Student: The target is D-aminoacyl-tRNA deacylase: MRAVVQRVDGASVVVDGETVGAIDGEGLCVLVGVTHDDTKEKAAQLARKLWSVRILHDEKSCSDLDAPLLVISQFTLYGDARKGRRPTWNAAAPGDVAEPLVDEVVAQLRALGATVATGRFGAQMRVSLTNDGPFTVLVEV

The starting design is a 70-residue minibinder: RRNEYGLEIESDEDTLTATFEGEVVVTMRKLPDNKVRIDYYLNPAAFNFEELIRDEEVTKFQGQPVIIIR

This is the structural model for those sequences.
């Protein structure tokens, strides 16, 4: 399971002209990709890392600041593209496998006490954010 | 320029645009106070997102390397 994690000052998701998820102020914007051999245990591991990673201001975590997370699915984190060819997505889990596992990341974060906003799985989403740093990390479990 | 993953990255000092198959998929704009406004246009038939964030021109525009946590 992979996540692109960006430190933000606000983030939002728009689907069909309507905001479906947003966070205000200092927090994390998290794009999650799921591969075929991912498990609920890996989703729990990712959630604990996201909650405790010290990339907010003053080397604080979301758990230190009670900072919100915006969590969005992004299957193209498992793209395989050869030079001059369209990407293939063989390493990305299908939607009926991926959606429950992304939901598990969100559920585990909420069980830890996090405020979590989400996008709309499988929708055409516009994700807008202000990267504050800028600071971007890749997390892999 | 077009990288090996079919992304066309165009940037100047203040802005970056990524295009895939003729459609804008990412815009970035530098803001005051070391902030970057980013808009992702995500859809099911999208570009390789990991290769976007690893792209040398994208990382240079943002002024940091990508950090990997395992």
């Amino acid at each position: 399971m992979r996540a692109v994690v960006q430190r933000v000052d606000g983030a939002s998701v728009v689907v069909d002209g309507e905001t479906v998820g947003a966070i205000d102020g200092e927090g994390l914007c998290v794009l999650v990709g799921v591969t075929h051999d991912d498990t609920k245990e890996k989703a729990a591991q990712l959630a604990r890392k996201l909650w405790s990673v010290r990339i907010l201001h003053d080397e604080k975590s979301c758990s230190d600041l009670d900072a919100p997370l915006l969590v969005i699915s992004q299957f193209t984190l498992y793209g395989d593209a050869r030079k001059g060819r369209r990407p293939t997505w063989n390493a990305a889990a299908p939607g009926d496998v991926a959606e429950p596992l992304v939901d598990e990341v969100v559920a585990q974060l909420r069980a830890l006490g996090a405020t979590v906003a989400t996008g709309r799985f499988g929708a055409q989403m516009r994700v807008s954010l202000t990267n504050d740093g800028p600071f971007t990390v890749l997390v892999e479990v | 320029r077009r990288n090996e993953y079919g992304l066309e990255i165009e940037s100047d000092e203040d802005t970056l645009t990524a295009t895939f198959e003729g459609e804008v998929v990412v815009t970035m704009r530098k803001l005051p106070d070391n902030k970057v406004r980013i808009d992702y246009y995500l859809n099911p038939a999208a570009f390789n997102f990991e290769e976007l964030i690893r792209d040398e021109e994208v990382t240079k525009f943002q002024g940091q390397p990508v950090i990997i946590i395992r």

How does it sit on the target?

Tutor: Every structure here is a computed model, and every binding outcome is a prediction rather than a measurement. Two binder strands pair with the target through backbone hydrogen bonds. Binder Val36, Ile38, Tyr40 and Leu42 run along target Asn131, Leu129, Val127 and Met125, while binder Ile67 and Ile69 pair with target Leu138 and Glu140. A binder helix sets Phe49 among target Val4, Leu31, Gln74, Thr76 and Leu77.

Student: What does L42F/R70K do to the binder?

Tutor: Leu42 lies against target Gln74 and Val127, and Arg70 forms a salt bridge with target Glu140. Predicted affinity is about unchanged. Phe42 also reaches target Leu31, but binder Phe49 loses target Gln74, possibly an even trade. Lys70 preserves the charge and the bridge.

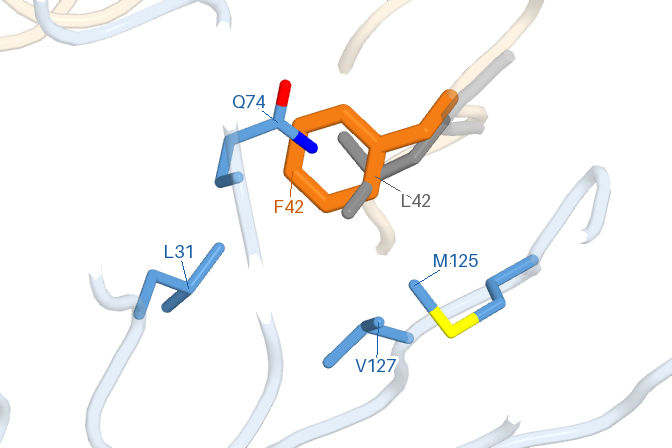
L42F is shown with the old side chain gray, the new one orange, and target Leu31, Gln74, Met125 and Val127 blue. In every panel, a dashed line is a polar contact in that particular model; a bond that most other predictions lack is treated as absent in the text.

Student: And R37A/E50T?

Tutor: Arg37 only grazes the target strand, while Glu50 pairs with target Arg2. The candidate ranks about level with the start. Ala37 stays marginal, and Thr50 hydrogen-bonds to the backbone of target Leu77, which may offset the lost salt bridge.

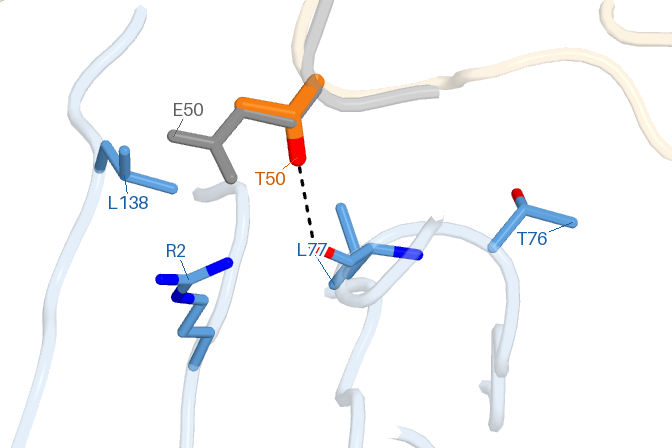
E50T is shown with target Arg2, Thr76, Leu77 and Leu138.

Student: What about I38F/I67A?

Tutor: Ile38 rests on target Leu129, and Ile67 on target Phe135 and Val137. The predicted effect is neutral. Phe38 adds contact with target Asn131, while Ala67 loses its side-chain packing but keeps its backbone bond. Binder Val66 picks up target Val137, perhaps compensating.

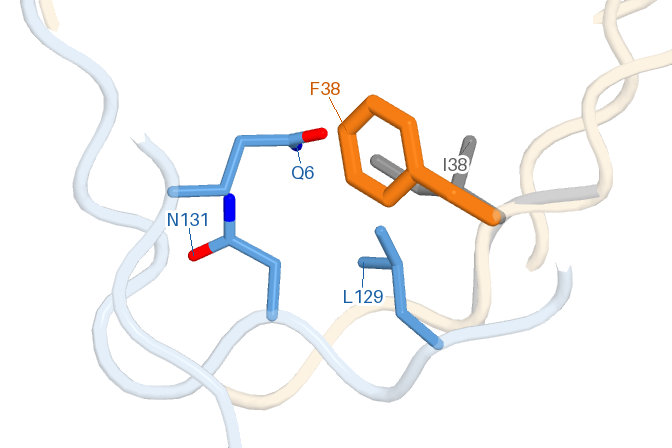
I38F appears beside target Gln6, Leu129 and Asn131.

Student: How does K35Y/R70N fare?

Tutor: Lys35 and Arg70 form salt bridges with target Asp9 and Glu140, respectively. Predicted affinity holds steady. Tyr35 hydrogen-bonds to that aspartate instead, and Asn70 retains a backbone bond to target Lys49. Neither bridge seems essential, perhaps because water competes well for these charges.

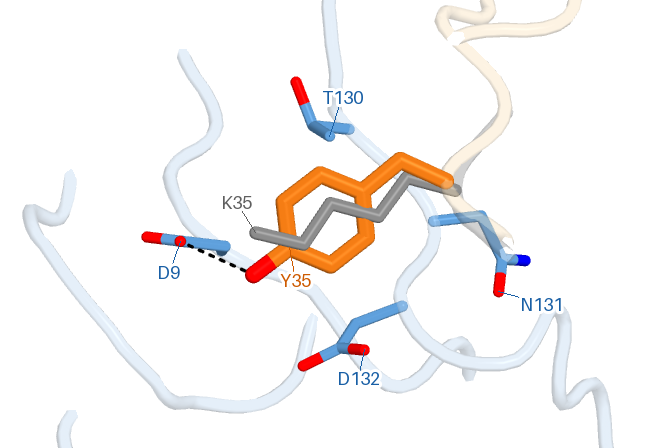
K35Y is drawn with target Asp9, Thr130, Asn131 and Asp132.

Student: What happens with N34G/R37S?

Tutor: Asn34 shares a backbone hydrogen bond with target Gly133, and Arg37 makes little contact. The ranking hardly moves. Gly34 loses that bond and Ser37 remains peripheral. New contacts elsewhere, including binder Arg54 against target Leu138, may make up the difference.

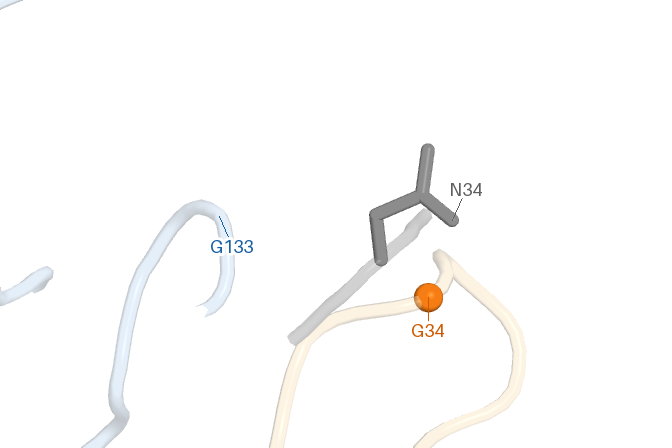
N34G is shown near target Gly133.

Student: And F49H/I69R?

Tutor: Phe49 occupies the largely nonpolar patch around target Val4, Leu31 and Leu77, and Ile69 leans on target Val137. This candidate ranks far worse, so the start remains the running best. The model cannot place it reliably, leaving no new contacts to interpret. Putting polar histidine and charged arginine against nonpolar surfaces is plausibly costly, but neither can be blamed individually.

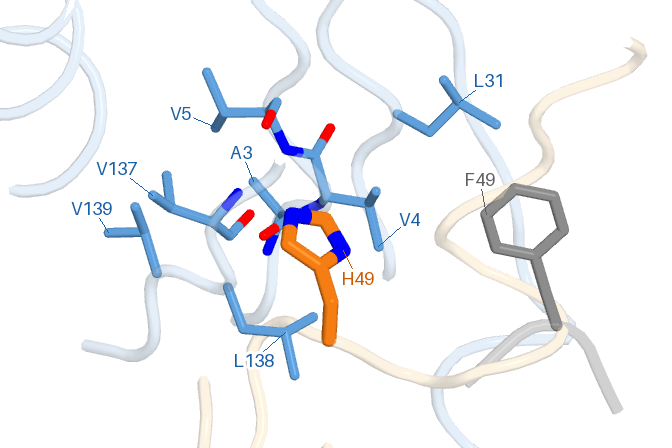
F49H is laid onto the earlier design's pose, with target residues including Val4, Leu31, Val137 and Leu138.

Student: What does I38F/A45E/R70N do?

Tutor: Ile38 contacts target Leu129, Ala45 brushes target Arg86, and Arg70 pairs with target Glu140. The candidate is predicted to bind about as tightly as the start. Phe38 again reaches target Asn131, Glu45 makes a backbone hydrogen bond with target Arg86, and Asn70 gives up the salt bridge. These changes may be small or may cancel.

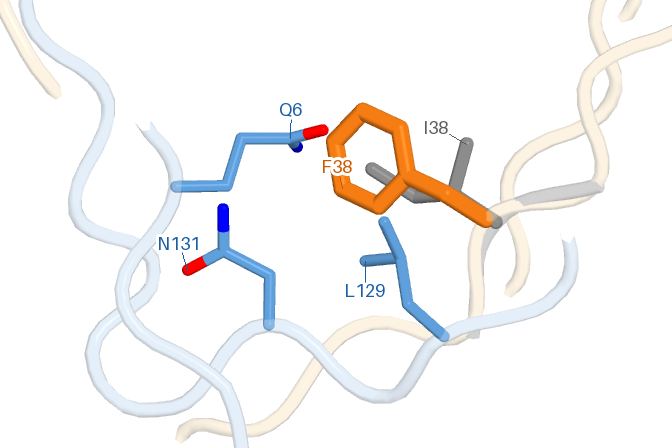
I38F is drawn among target Gln6, Leu129 and Asn131.

Student: How about I38T/F49P/I67E?

Tutor: All three old residues supply nonpolar packing: Ile38 on target Leu129, Phe49 around target Leu31, and Ile67 on target Phe135 and Val137. Predicted affinity is essentially the same. Thr38 and Glu67 preserve the strand pairing, although Glu67 loses the packing. Pro49 still meets target Leu31, Gln74, Thr76 and Leu77, suggesting that this patch does not require an aromatic ring.

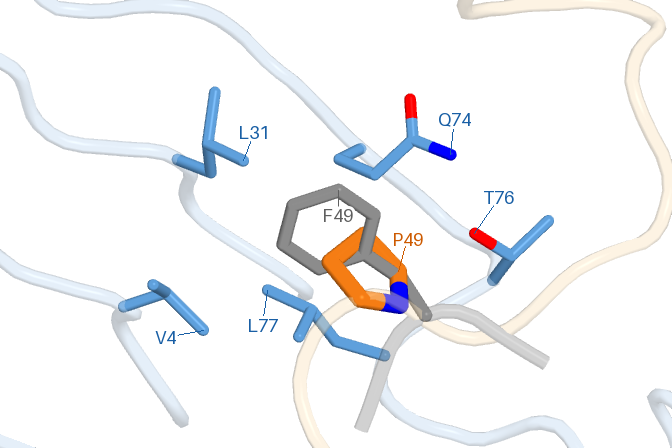
F49P is shown with target Val4, Leu31, Gln74, Thr76 and Leu77.

Student: What about N34H alone?

Tutor: Asn34 bonds to target Gly133 through its backbone. There is no appreciable change in rank. His34 makes the same bond, so the side chain probably matters little.

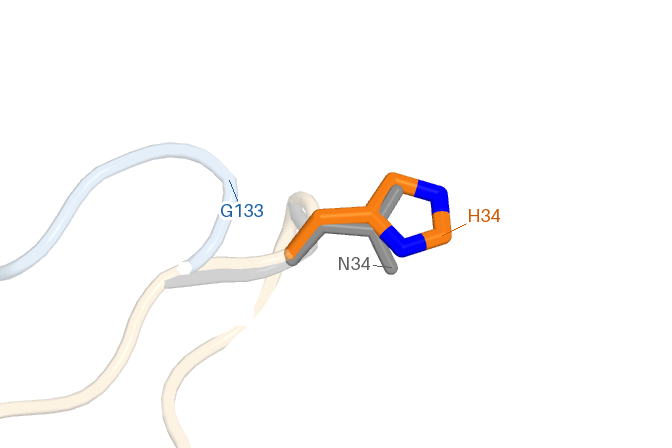
N34H appears next to target Gly133.

Student: And P44H/A46K/I69Q?

Tutor: Pro44 skims target Phe75 and Gly122, and Ala46 skims target Trp89. Ile69 contacts target Val137 and pairs with that strand. The predicted effect is neutral, and the start is still the running best. His44 meets target Gln124 and Lys46 lies against target Phe75 and Trp89, but Gln69 loses its packing and backbone bonds. Gains in the loop may balance losses on the strand.

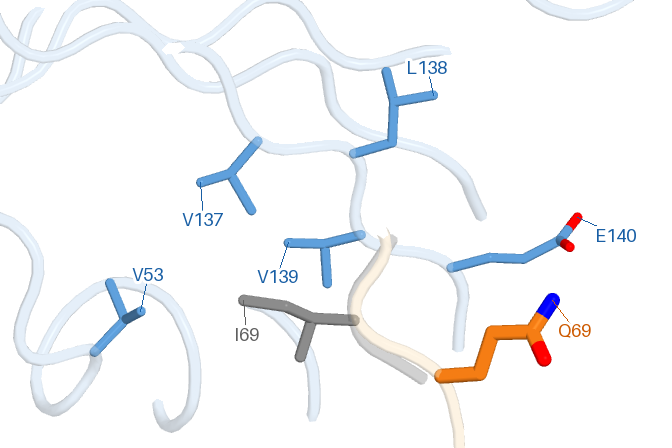
I69Q is shown with target Val53, Val137, Leu138, Val139 and Glu140.

Student: What does Q62M do?

Tutor: Gln62 has only glancing contact with target Gln6, Asn131, Pro134 and Thr136. Predicted affinity rises, and this candidate becomes the running best. Met62 settles against target Asn131 and Pro134. As the only substitution it earns the credit, probably because a flexible nonpolar chain suits the proline ring better than an amide does.

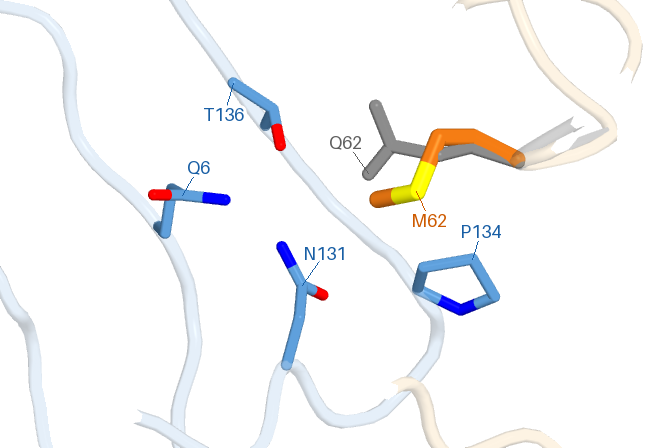
Q62M is drawn with target Gln6, Asn131, Pro134 and Thr136.

Student: With Met62 in place, what about E50D?

Tutor: Here Glu50 bridges to target Arg2 and touches target Leu138. The candidate ranks alongside the running best and is not carried forward. The shorter Asp50 exchanges both contacts for one with target Leu77, again suggesting that the bridge is dispensable.

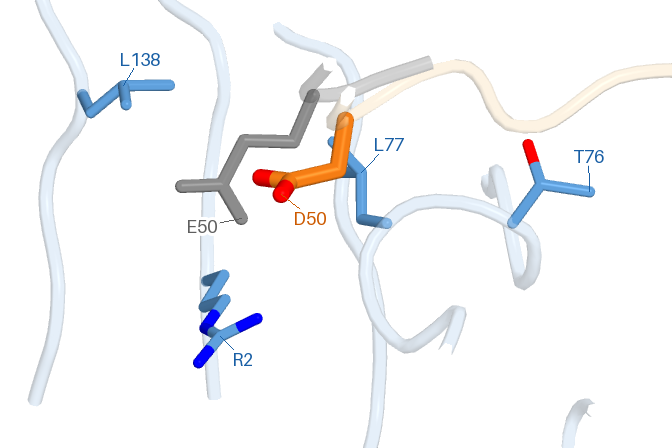
E50D appears with target Arg2, Thr76, Leu77 and Leu138.

Student: How does P44V/A46P/E50I fare?

Tutor: In the running best, Pro44 rests on target Phe75, Ala46 has no consistent partner, and Glu50 meets target Arg2 and Leu138. The candidate is predicted to bind more tightly, and all three substitutions are kept. Val44 contacts target Gln124, Pro46 target Trp89, and Ile50 target Leu77. Binder Asn43 also gains a hydrogen bond to the backbone of target Ala123. Nonpolar packing and a better-positioned loop could explain the gain, though no substitution is isolated.

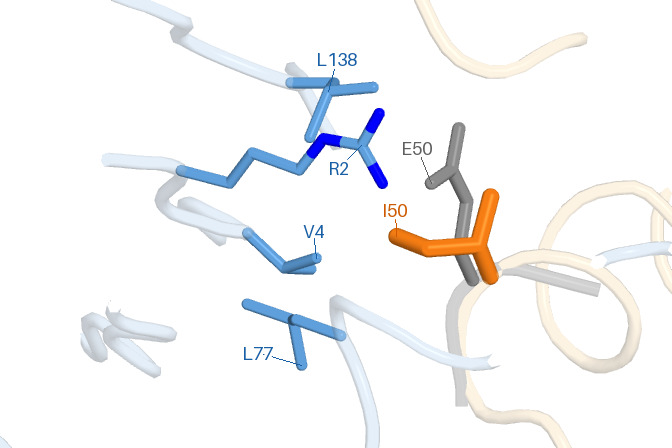
E50I is shown with target Arg2, Val4, Leu77 and Leu138.

Student: What about I38T on that design?

Tutor: Ile38 packs against target Leu129 and pairs with its backbone. Predicted affinity barely shifts, so isoleucine stays. Thr38 keeps both interactions and adds a hydrogen bond to target Asn131, which may merely replace one with water.

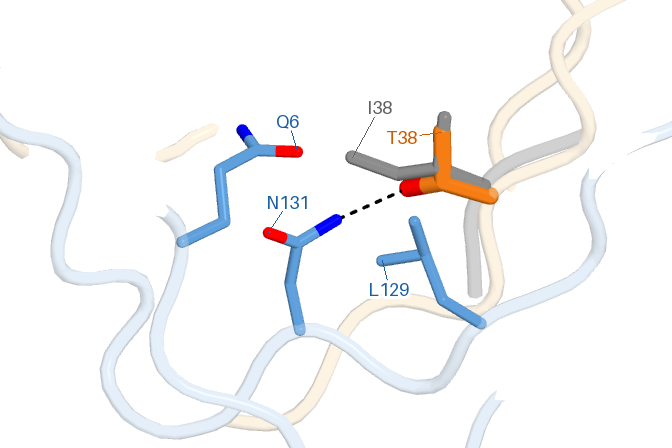
I38T is drawn beside target Gln6, Leu129 and Asn131.

Student: And F49P/V66P?

Tutor: Phe49 now touches target Val4, Leu31, Thr76 and Leu77, and Val66 touches target Thr136 and Val137. The predicted effect is positive, giving a new running best. Pro49 sits against target Leu31, Gln74 and Leu77, and Pro66 against target Thr136 and Leu138. Proline restricts the backbone, so it may preorganize the start of the helix and the loop leading into the strand. F49P also appears in an earlier neutral candidate, but its partners and background differ, so neither proline can take sole credit.

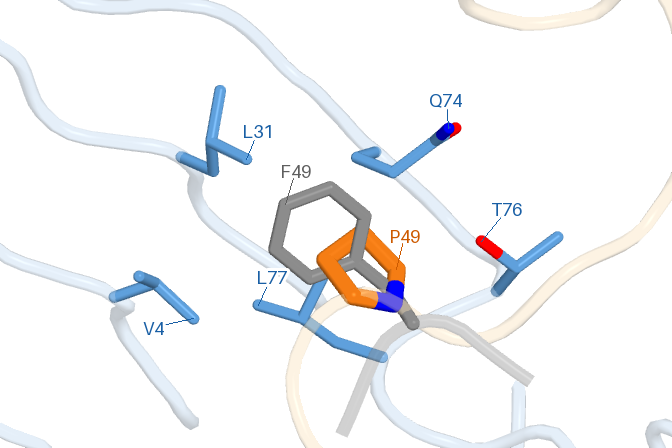
F49P appears among target Val4, Leu31, Gln74, Thr76 and Leu77.

Student: What does N43V/R54E/Q64R do?

Tutor: Asn43 packs and hydrogen-bonds with target Ala123 and Gln124, Arg54 lies on target Leu138, and Gln64 scarcely reaches target Pro134. Predicted affinity falls sharply, and the substitutions are dropped. Val43 retains only packing against target Gln124. Glu54 still touches target Leu138, Arg64 gains packing and a hydrogen bond with target Pro134, and binder Arg70 loses its bond to target Lys49. Valine cannot replace the asparagine's side-chain hydrogen bonding, which is a plausible cause, but the two charge changes could also contribute.

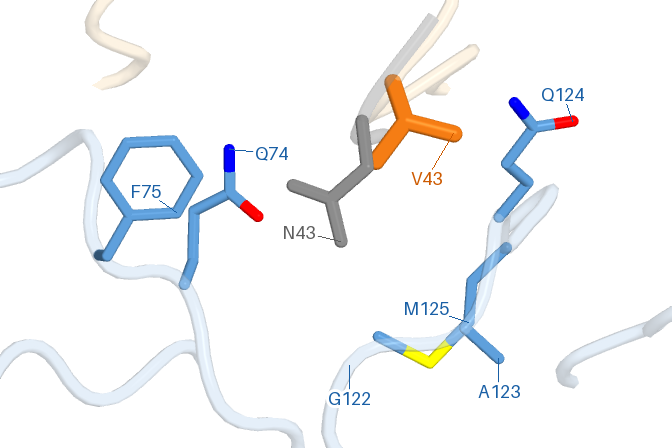
N43V is shown with target Gln74, Phe75 and Gly122 through Met125.

Student: Which design is best overall?

Tutor: The one carrying P44V/A46P/F49P/E50I/Q62M/V66P, which ranks far better than the start and has a confidently predicted interface. Its sequence is: RRNEYGLEIESDEDTLTATFEGEVVVTMRKLPDNKVRIDYYLNVAPFNPIELIRDEEVTKFMGQPPIIIR

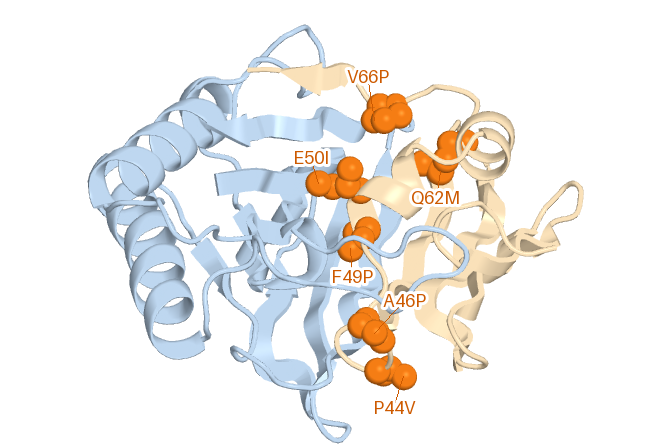
The whole final complex shows the target in pale blue and the binder in pale orange, with side chains that differ from the start as orange spheres.

Student: What does this target want from a binder?

Tutor: The predictions favor backbone pairing along two target strands, through binder positions 36 to 42 and 67 to 69. Tyr40, Leu42 and Ile69 add packing there, while position 38 accepts isoleucine, phenylalanine or threonine.

Around that framework, they favor nonpolar side chains, most clearly Met62 against target Pro134. Val44, Pro46 and Ile50 are favored as a group, the latter two covering target Trp89 and Leu77. So is the pair of Pro49, near target Leu31, and Pro66, near target Leu138. Salt bridges from binder positions 35, 50 and 70 appear optional.

The predictions also argue for keeping a hydrogen-bonding residue such as asparagine at binder position 43. They disfavor histidine at 49 combined with arginine at 69, and valine at 43 combined with glutamate at 54 and arginine at 64, although which member of each group does the harm remains open.